Mutating an antibody Fv against a bacterial FERM domain-containing protein

The target is a bacterial FERM domain-containing protein, or one domain of it: MTRTESLRVQRYLREKFGNEEFLVKERRPSDGTAEVLLGDEFMGVVYRDEDEGEISFAFHMTILDMDLPEMS

The starting Fv, numbered sequentially along VH and along VL: VH: EVQLVQSGAEVKKPGSSVKVSCKASGGSFSSSVSSWVRQAPGQGLEWMGAISLSLGTTNYAQKFQGRVTITADESTSTAYMELSSLRSEDTAVYYCARYYFIKYPSSYWGQGTLVTVSS VL: NFMLTQPHSVSESPGKTVTISCTRSSGSILDSVVQWYQQRPGSAPTTVIYEDYMRPSGVPDRFSGSIDSSSNSASLTISGLKTEDEADYYCQSADYFYTDSVFGGGTKLTVL

Predicted structure:
């Protein structure tokens, strides 16, 4: 993930979800990924994927069972 | 289309205060940050501070800490900057700028307000 | 506290390309986002670049922004120069929420 790619994904997430608190920060030193935060809260990781000449950015978010709302 | 309209020019005496307003049309106050920037004659742009209602923050440049107060009225989409204890070196054009995060992303600038401090 | 240093003036002929630098004195330029503003004499500034390289609607694609982490600097590049591009240009480094920022000293662009 370059800085340019990170800022483009950040812009997309802010617009898509209507929330200016999204941050996408490339890791330093670079490992090819960027962190996705909502305010100060880490949400997941994004990385660039290329398949048959198509470029995409995969956002992986782990949702812990303990964070899910109680149903009963 | 976002437009920012500022209050008119003012002439002030040393030691007094000035309050400049900046009203936006065409954009909501939410998901935006209002900042104030001044420009003394023949000089560059100088950041004074900013307010974000959505983030619940107000920040001032160290140079102006204790003399500047930035407030906002969400119902009228208006930001205010008050500078107290005016000195002759505070003579400048005072600009408001508003950054929108979601709709119409970019900073938009008001027309500027000349504040002249003279005895 | 850091400073942003810009050249005092640059000049170039119509149709050519000019690059204006903006160098951060301490801390990483990657810890912020950079904006570029154009100001014609007697007028309010207008935004030509935000978030390092994004162009507001209506800004032509001959304006481009870039970051160089090795020199800790940002650059505004204007290609296909027109006489109407003659103005003062300011860089601004802001945090990702635009709640704190610093301006460069400004660069006077002359189009000869």

Every structure and binding effect here is predicted by computer, not measured.

1. VH L55, in CDR-H2, rests against target E21. What does L55R do? Prediction: Computed binding goes up, and the mutant becomes the parent. Arginine forms a salt bridge with E21, so a positive charge probably suits this acidic spot better than a hydrophobic side chain.

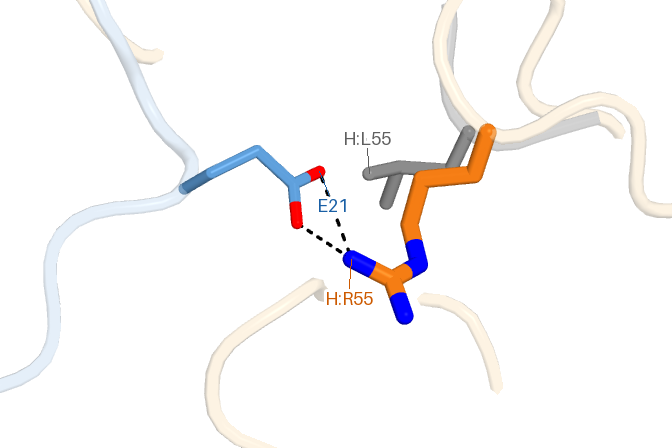
VH L55R beside target E21, with the old side chain gray, the new one orange and the target blue. Dashes in these pictures mark polar contacts in a single prediction; a bond that most other predictions lack is treated as absent in the text.

2. VL Y96, in CDR-L3, hydrogen-bonds to target R3, lies against L23 and makes a backbone hydrogen bond to R14. How does Y96L compare? Prediction: It ranks worse, so the parent stays. Leucine keeps the R14 and L23 contacts but has no polar group for R3, which may explain the drop.

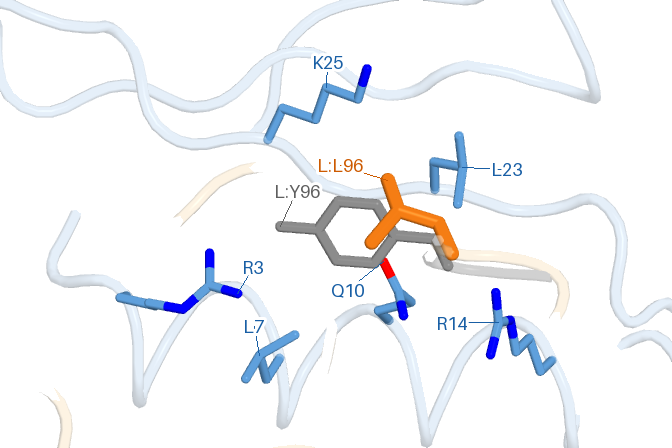
VL Y96L among target R3, R14, L23 and K25.

3. The backbone of VL S32 (CDR-L1) bonds to target R3, while VL F97 (CDR-L3) covers target E21 and L23. What follows from S32G with F97N? Prediction: The pair underperforms in silico and is dropped. Glycine keeps the backbone bond, but asparagine only grazes L23. Lost aromatic packing is a plausible cause, though neither mutation is tested alone.

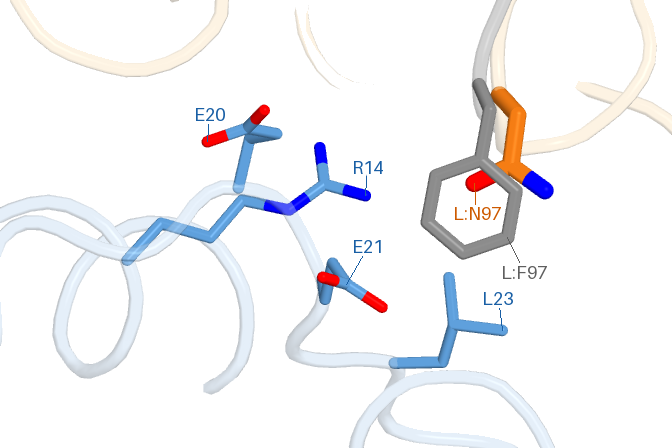
VL F97N near target E21 and L23.

4. In this parent, VH S31 (CDR-H1) just brushes target E20. Does S31K make a difference? Prediction: Computed binding is about level, and serine stays. Lysine lies along E20 and forms a salt bridge, whose benefit may be offset by the cost of ordering a long, flexible side chain.

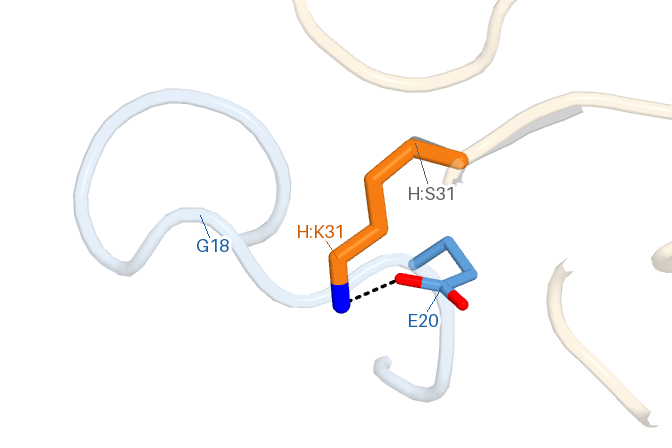
VH S31K near target G18 and E20.

5. VL Y53 (CDR-L2) sits on T4 and L7 of a target helix, and the VL S32 backbone bonds to target R3. How does S32G fare with Y53T? Prediction: This mutant outperforms the parent in silico and replaces it. Glycine preserves the R3 bond, while threonine hardly reaches T4. The contacts do not explain the gain.

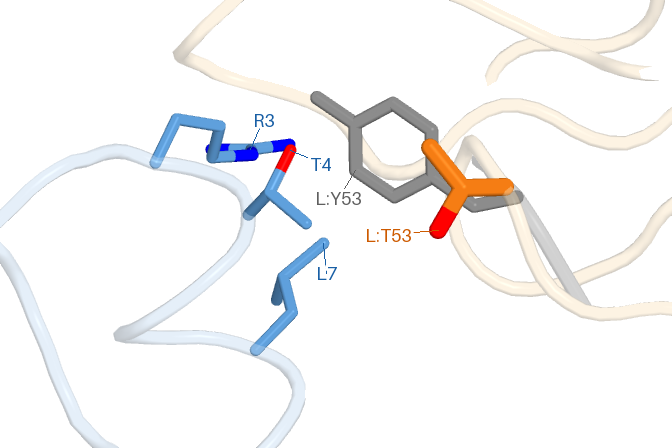
VL Y53T beside target R3, T4 and L7.

6. VL L30 (CDR-L1) meets target R3 and R28 through packing and backbone bonds, VL G32 bonds to R3, and VL T53 skims target T4. What if L30I, G32P and T53S come together? Prediction: Computed binding falls sharply, and the parent stays. Isoleucine no longer packs against R3, but the backbone bonds persist and serine still skims T4. VL D31 even gains a backbone bond to R3, and VL V33 meets target L7. Isoleucine's branching or proline's rigidity might strain the loop, but the contacts hardly account for so large a fall.

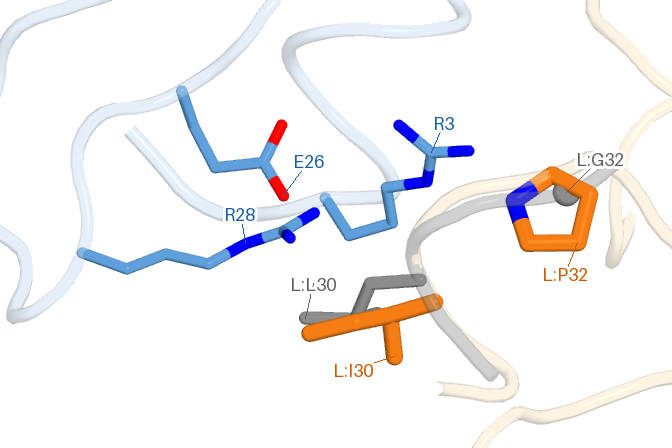
VL L30I and G32P near target R3, E26 and R28.

7. VH S31 hydrogen-bonds to target E20 in the current parent. What does S31N change? Prediction: The ranking hardly moves, and serine is kept. Asparagine bonds to E20 and leans against it, while VH Y99 loses its hydrogen bond to target R11. The changes may cancel.

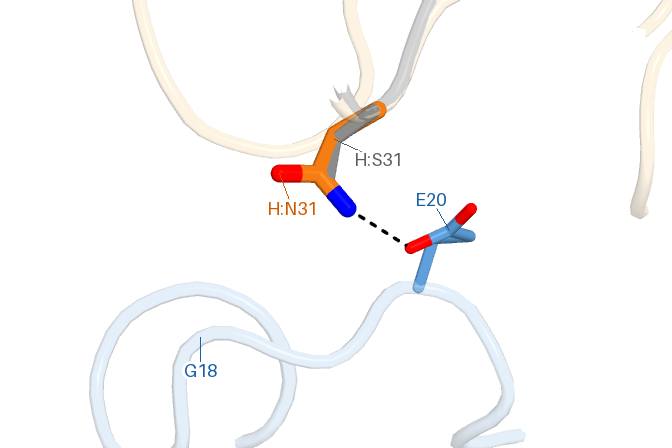
VH S31N near target G18 and E20.

8. In CDR-L1, VL D31 forms a salt bridge with target R28, and VL V33 grazes target R3 and L7. VL Y96 contacts target R3, R14 and L23. Where do D31N, V33L and Y96A lead? Prediction: The mutant is far less likely to bind, by the model, and is set aside. Leucine settles against L7, but the R28 bridge becomes a hydrogen bond and alanine keeps only the backbone bond to R14. VH S31 also loses its bond to target E20, and VH F101 its packing against R14. Together the losses probably outweigh the new packing.

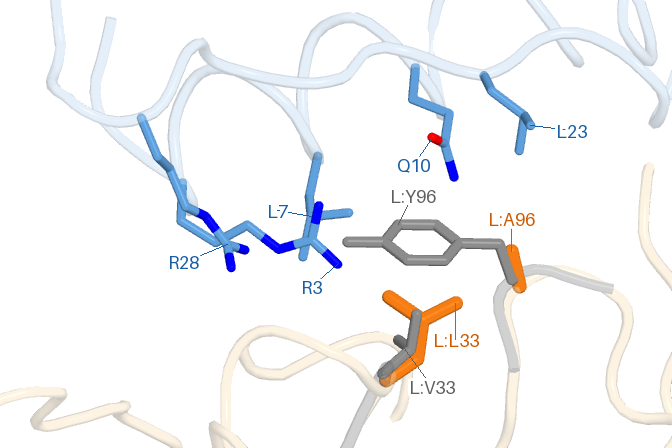
VL Y96A and V33L among target R3, L7, L23 and R28.

9. VH S52 (CDR-H2) has no lasting target contact, VH R55 pairs with target E21, and VL Y96 meets target R3, R14 and L23. What about VH S52R and R55H with VL Y96E? Prediction: The mutant is predicted to bind more tightly and becomes the parent. Arginine now bridges target E20 and E21, and histidine hydrogen-bonds to E21. Glutamate trades the R3 bond for a salt bridge with target K25, keeping the other contacts, while VH F101 stops packing against R14. Better charge matching is the likely reason, though the mutations are not separated here.

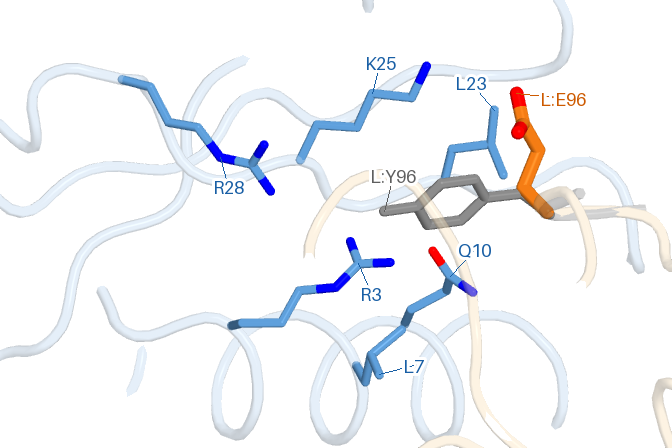
VL Y96E among target R3, L23 and K25.

10. In CDR-H3, VH Y100 brushes target R11, while VH F101 makes a backbone bond to R11 and rests on target E20. VL V33 grazes target R3. How do VH Y100W and F101Y fare with VL V33E? Prediction: They rank far worse and are discarded. The model cannot place this Fv reliably, so its contacts are unknown. Added bulk or a poorly accommodated charge could be responsible.

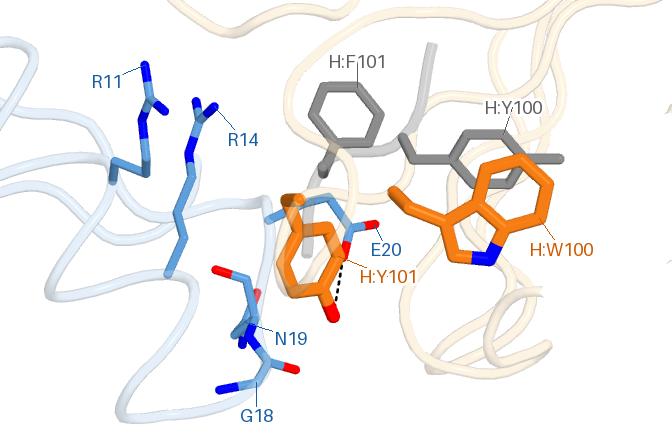
VH F101Y and Y100W with target R11, R14 and E20.

11. VH R52 bridges target E20 and E21, VH F101 contacts target R11 and E20, and VH P105 (CDR-H3) lies against R11. What comes of R52G, F101Y and P105A? Prediction: Computed binding goes down steeply, leaving the parent in place. Tyrosine keeps the contacts of phenylalanine, but glycine and alanine lose touch with the target. VH I102 gains packing against target E15, and VL E96 loses its backbone bond to target R14. The missing salt bridges and proline packing may both contribute.

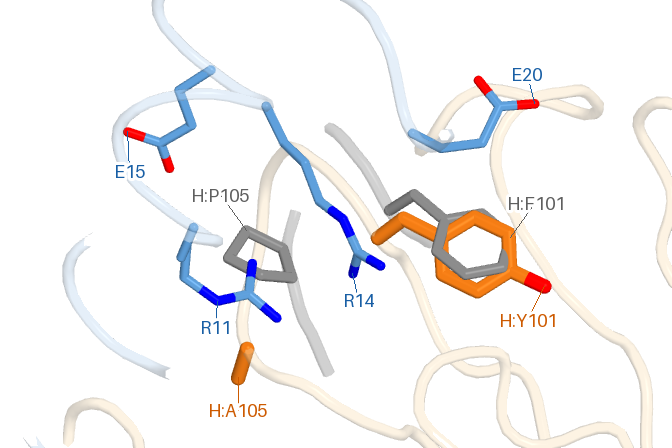
VH F101Y and P105A near target R11, R14, E15 and E20.

12. VH S31 still hydrogen-bonds to target E20, which VH R52 now shares. How does S31N behave in this setting? Prediction: It ranks about even with the parent and is not adopted. Its hydrogen bond to E20 now involves the backbone, suggesting that this side chain matters little.

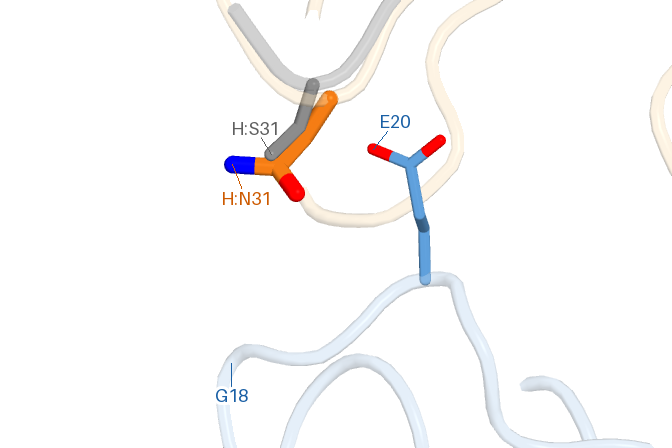
VH S31N beside target G18 and E20.

13. VL E96 pairs with target K25 and also contacts R14 and L23. What happens on reverting it with E96Y? Prediction: Computed binding is essentially unchanged, and glutamate stays. Tyrosine gives up the K25 bridge and regains the bond to target R3, so either polar contact seems to serve. This suggests that mutant 9 owes its gain mainly to the VH pair.

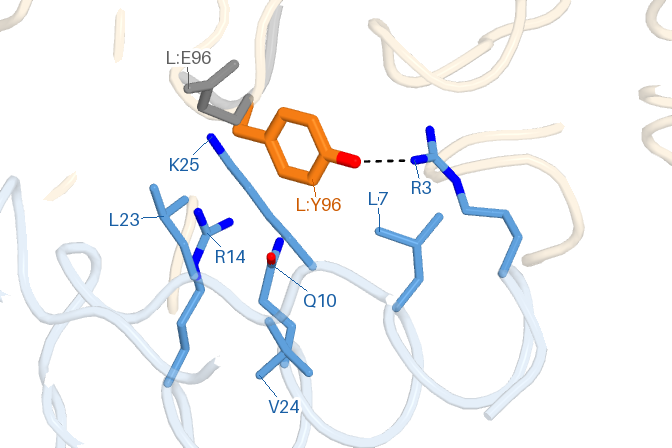
VL E96Y among target R3, R14, L23 and K25.

14. VL E51, in CDR-L2, forms a salt bridge with R11 on the target helix. What is the effect of E51A? Prediction: The mutant is predicted to bind more weakly and is not kept. Alanine only brushes target L7. VH Y99 and F101 lose their bonds to R11, as VH S31 does to target E20. New hydrogen bonds from VL Y50 to R11 and VL S28 to target R28 apparently fail to compensate. The glutamate may hold R11 in position for CDR-H3.

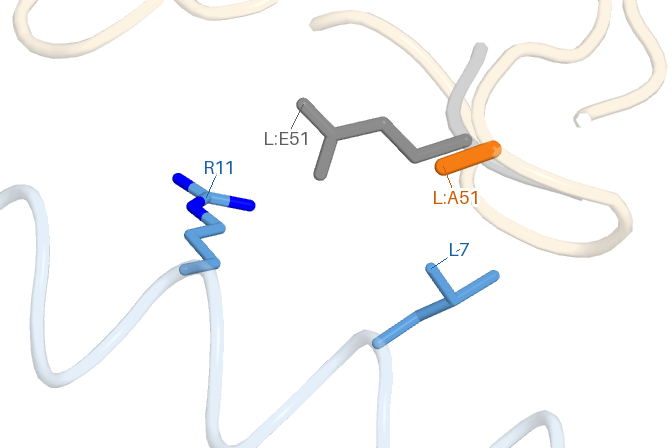
VL E51A near target L7 and R11.

15. VH S31 bonds to target E20, VH R52 bridges E20 and E21, and VL E96 pairs with target K25. How do VH S31T and R52Y with VL E96Y compare? Prediction: They underperform in silico, so the parent remains. Threonine scarcely reaches E20, and VH Y52 offers E20 a hydrogen bond and packing but no charge. VL Y96 bonds to target R3 and lies against K25. Since E96Y alone is neutral, the VH pair is the likely cause, perhaps through the lost salt bridges.

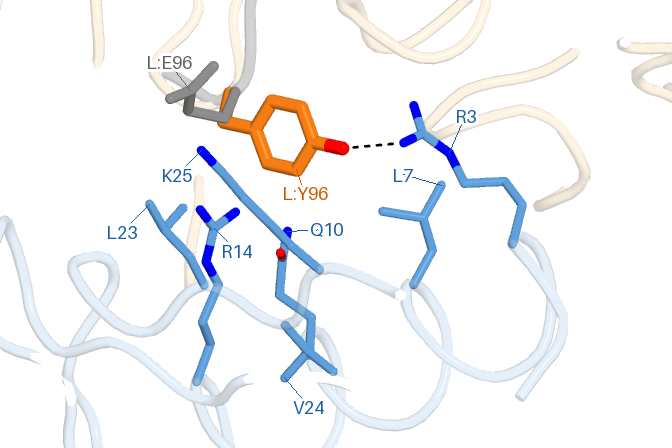
VL E96Y near target R3, R14, L23 and K25.

16. VL S28 (CDR-L1) grazes target R28, the VL G32 backbone bonds to target R3, and VL T53 skims target T4. What do S28Q, G32W and T53Y bring? Prediction: By the model, this mutant is much less likely to bind, and it is dropped. Yet glutamine bonds to R28, tryptophan keeps the backbone bond, and tyrosine covers target T4, L7 and R8. These contacts leave the result unexplained, although the larger side chains may fit poorly.

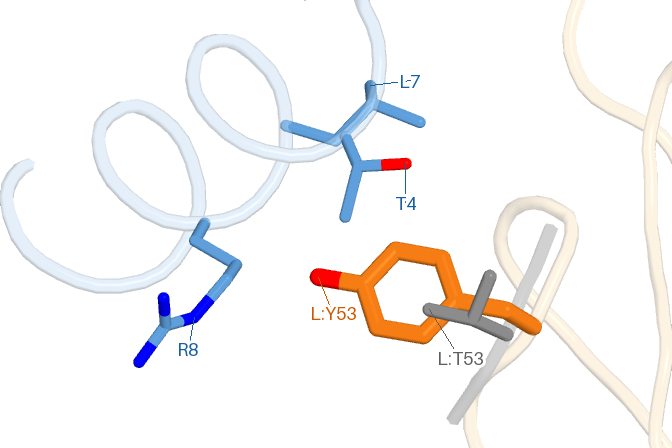
VL T53Y beside target T4, L7 and R8.

17. VH R52 bridges target E20 and E21, VH I102 (CDR-H3) nestles against target R14, G18, N19 and E20, and VL V33 brushes target R3. What results from VH R52Q and I102N with VL V33Q? Prediction: The mutant ranks far worse, and the parent stands. No dependable model of the complex emerges. Removing both a charge and a hydrophobic contact from the same target loop may be too costly, but no single mutation can be blamed.

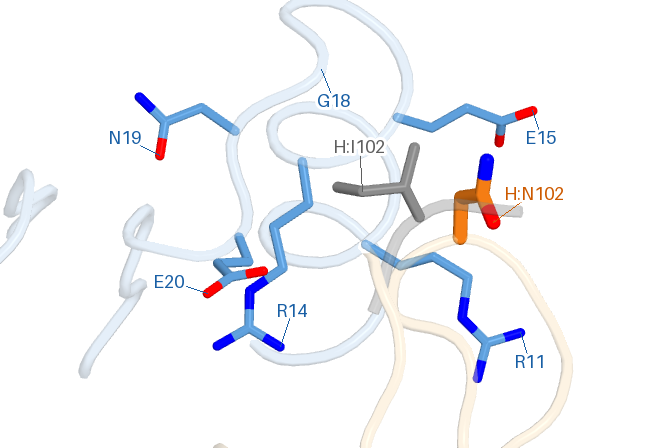
VH I102N with target R14, G18, N19 and E20.

The best design overall is mutant 9, which carries VH S52R and L55H and VL S32G, Y53T and Y96E relative to the start. It ranks far better than the start, and its interface is predicted with moderate confidence.

Its sequence is: VH: EVQLVQSGAEVKKPGSSVKVSCKASGGSFSSSVSSWVRQAPGQGLEWMGAIRLSHGTTNYAQKFQGRVTITADESTSTAYMELSSLRSEDTAVYYCARYYFIKYPSSYWGQGTLVTVSS VL: NFMLTQPHSVSESPGKTVTISCTRSSGSILDGVVQWYQQRPGSAPTTVIYEDTMRPSGVPDRFSGSIDSSSNSASLTISGLKTEDEADYYCQSADEFYTDSVFGGGTKLTVL

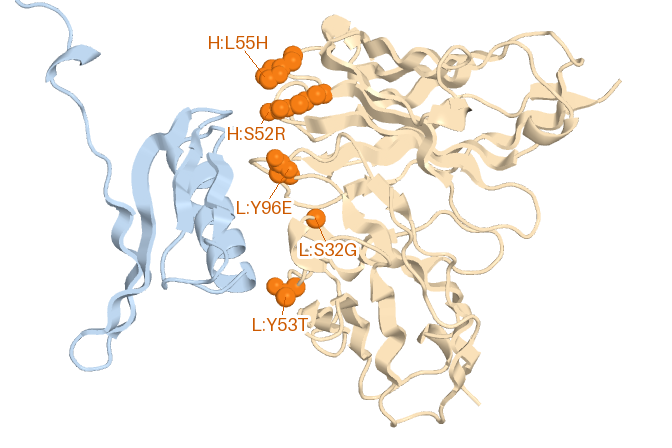
The whole final complex, with the target pale blue, the binder pale orange and side chains that differ from the start as orange spheres.

The predictions favor a binder that matches the target's charges patch by patch. The acidic loop at target E20 and E21 suits an arginine in CDR-H2, with VH R52 plus H55 the best-ranked arrangement. Target R11 calls for the acidic VL E51, supported by VH Y99, F101 and P105, while VL D31 pairs with target R28. VL 96 does about equally well with glutamate or tyrosine, each making a polar contact with a basic residue, and worse with leucine.

Hydrophobic packing by VH I102 and VL L30 and F97 also seems worth keeping, as do small residues at VL 32 and 53, though this evidence comes from combined mutations. VH 31 tolerates serine, asparagine or lysine. The predictions disfavor stripping the salt bridges to target R11, E20 and E21, and combinations that put bulky or rigid residues at VL 32 or replace VL V33 or VH F101. Extra contacts alone are a poor guide to computed binding.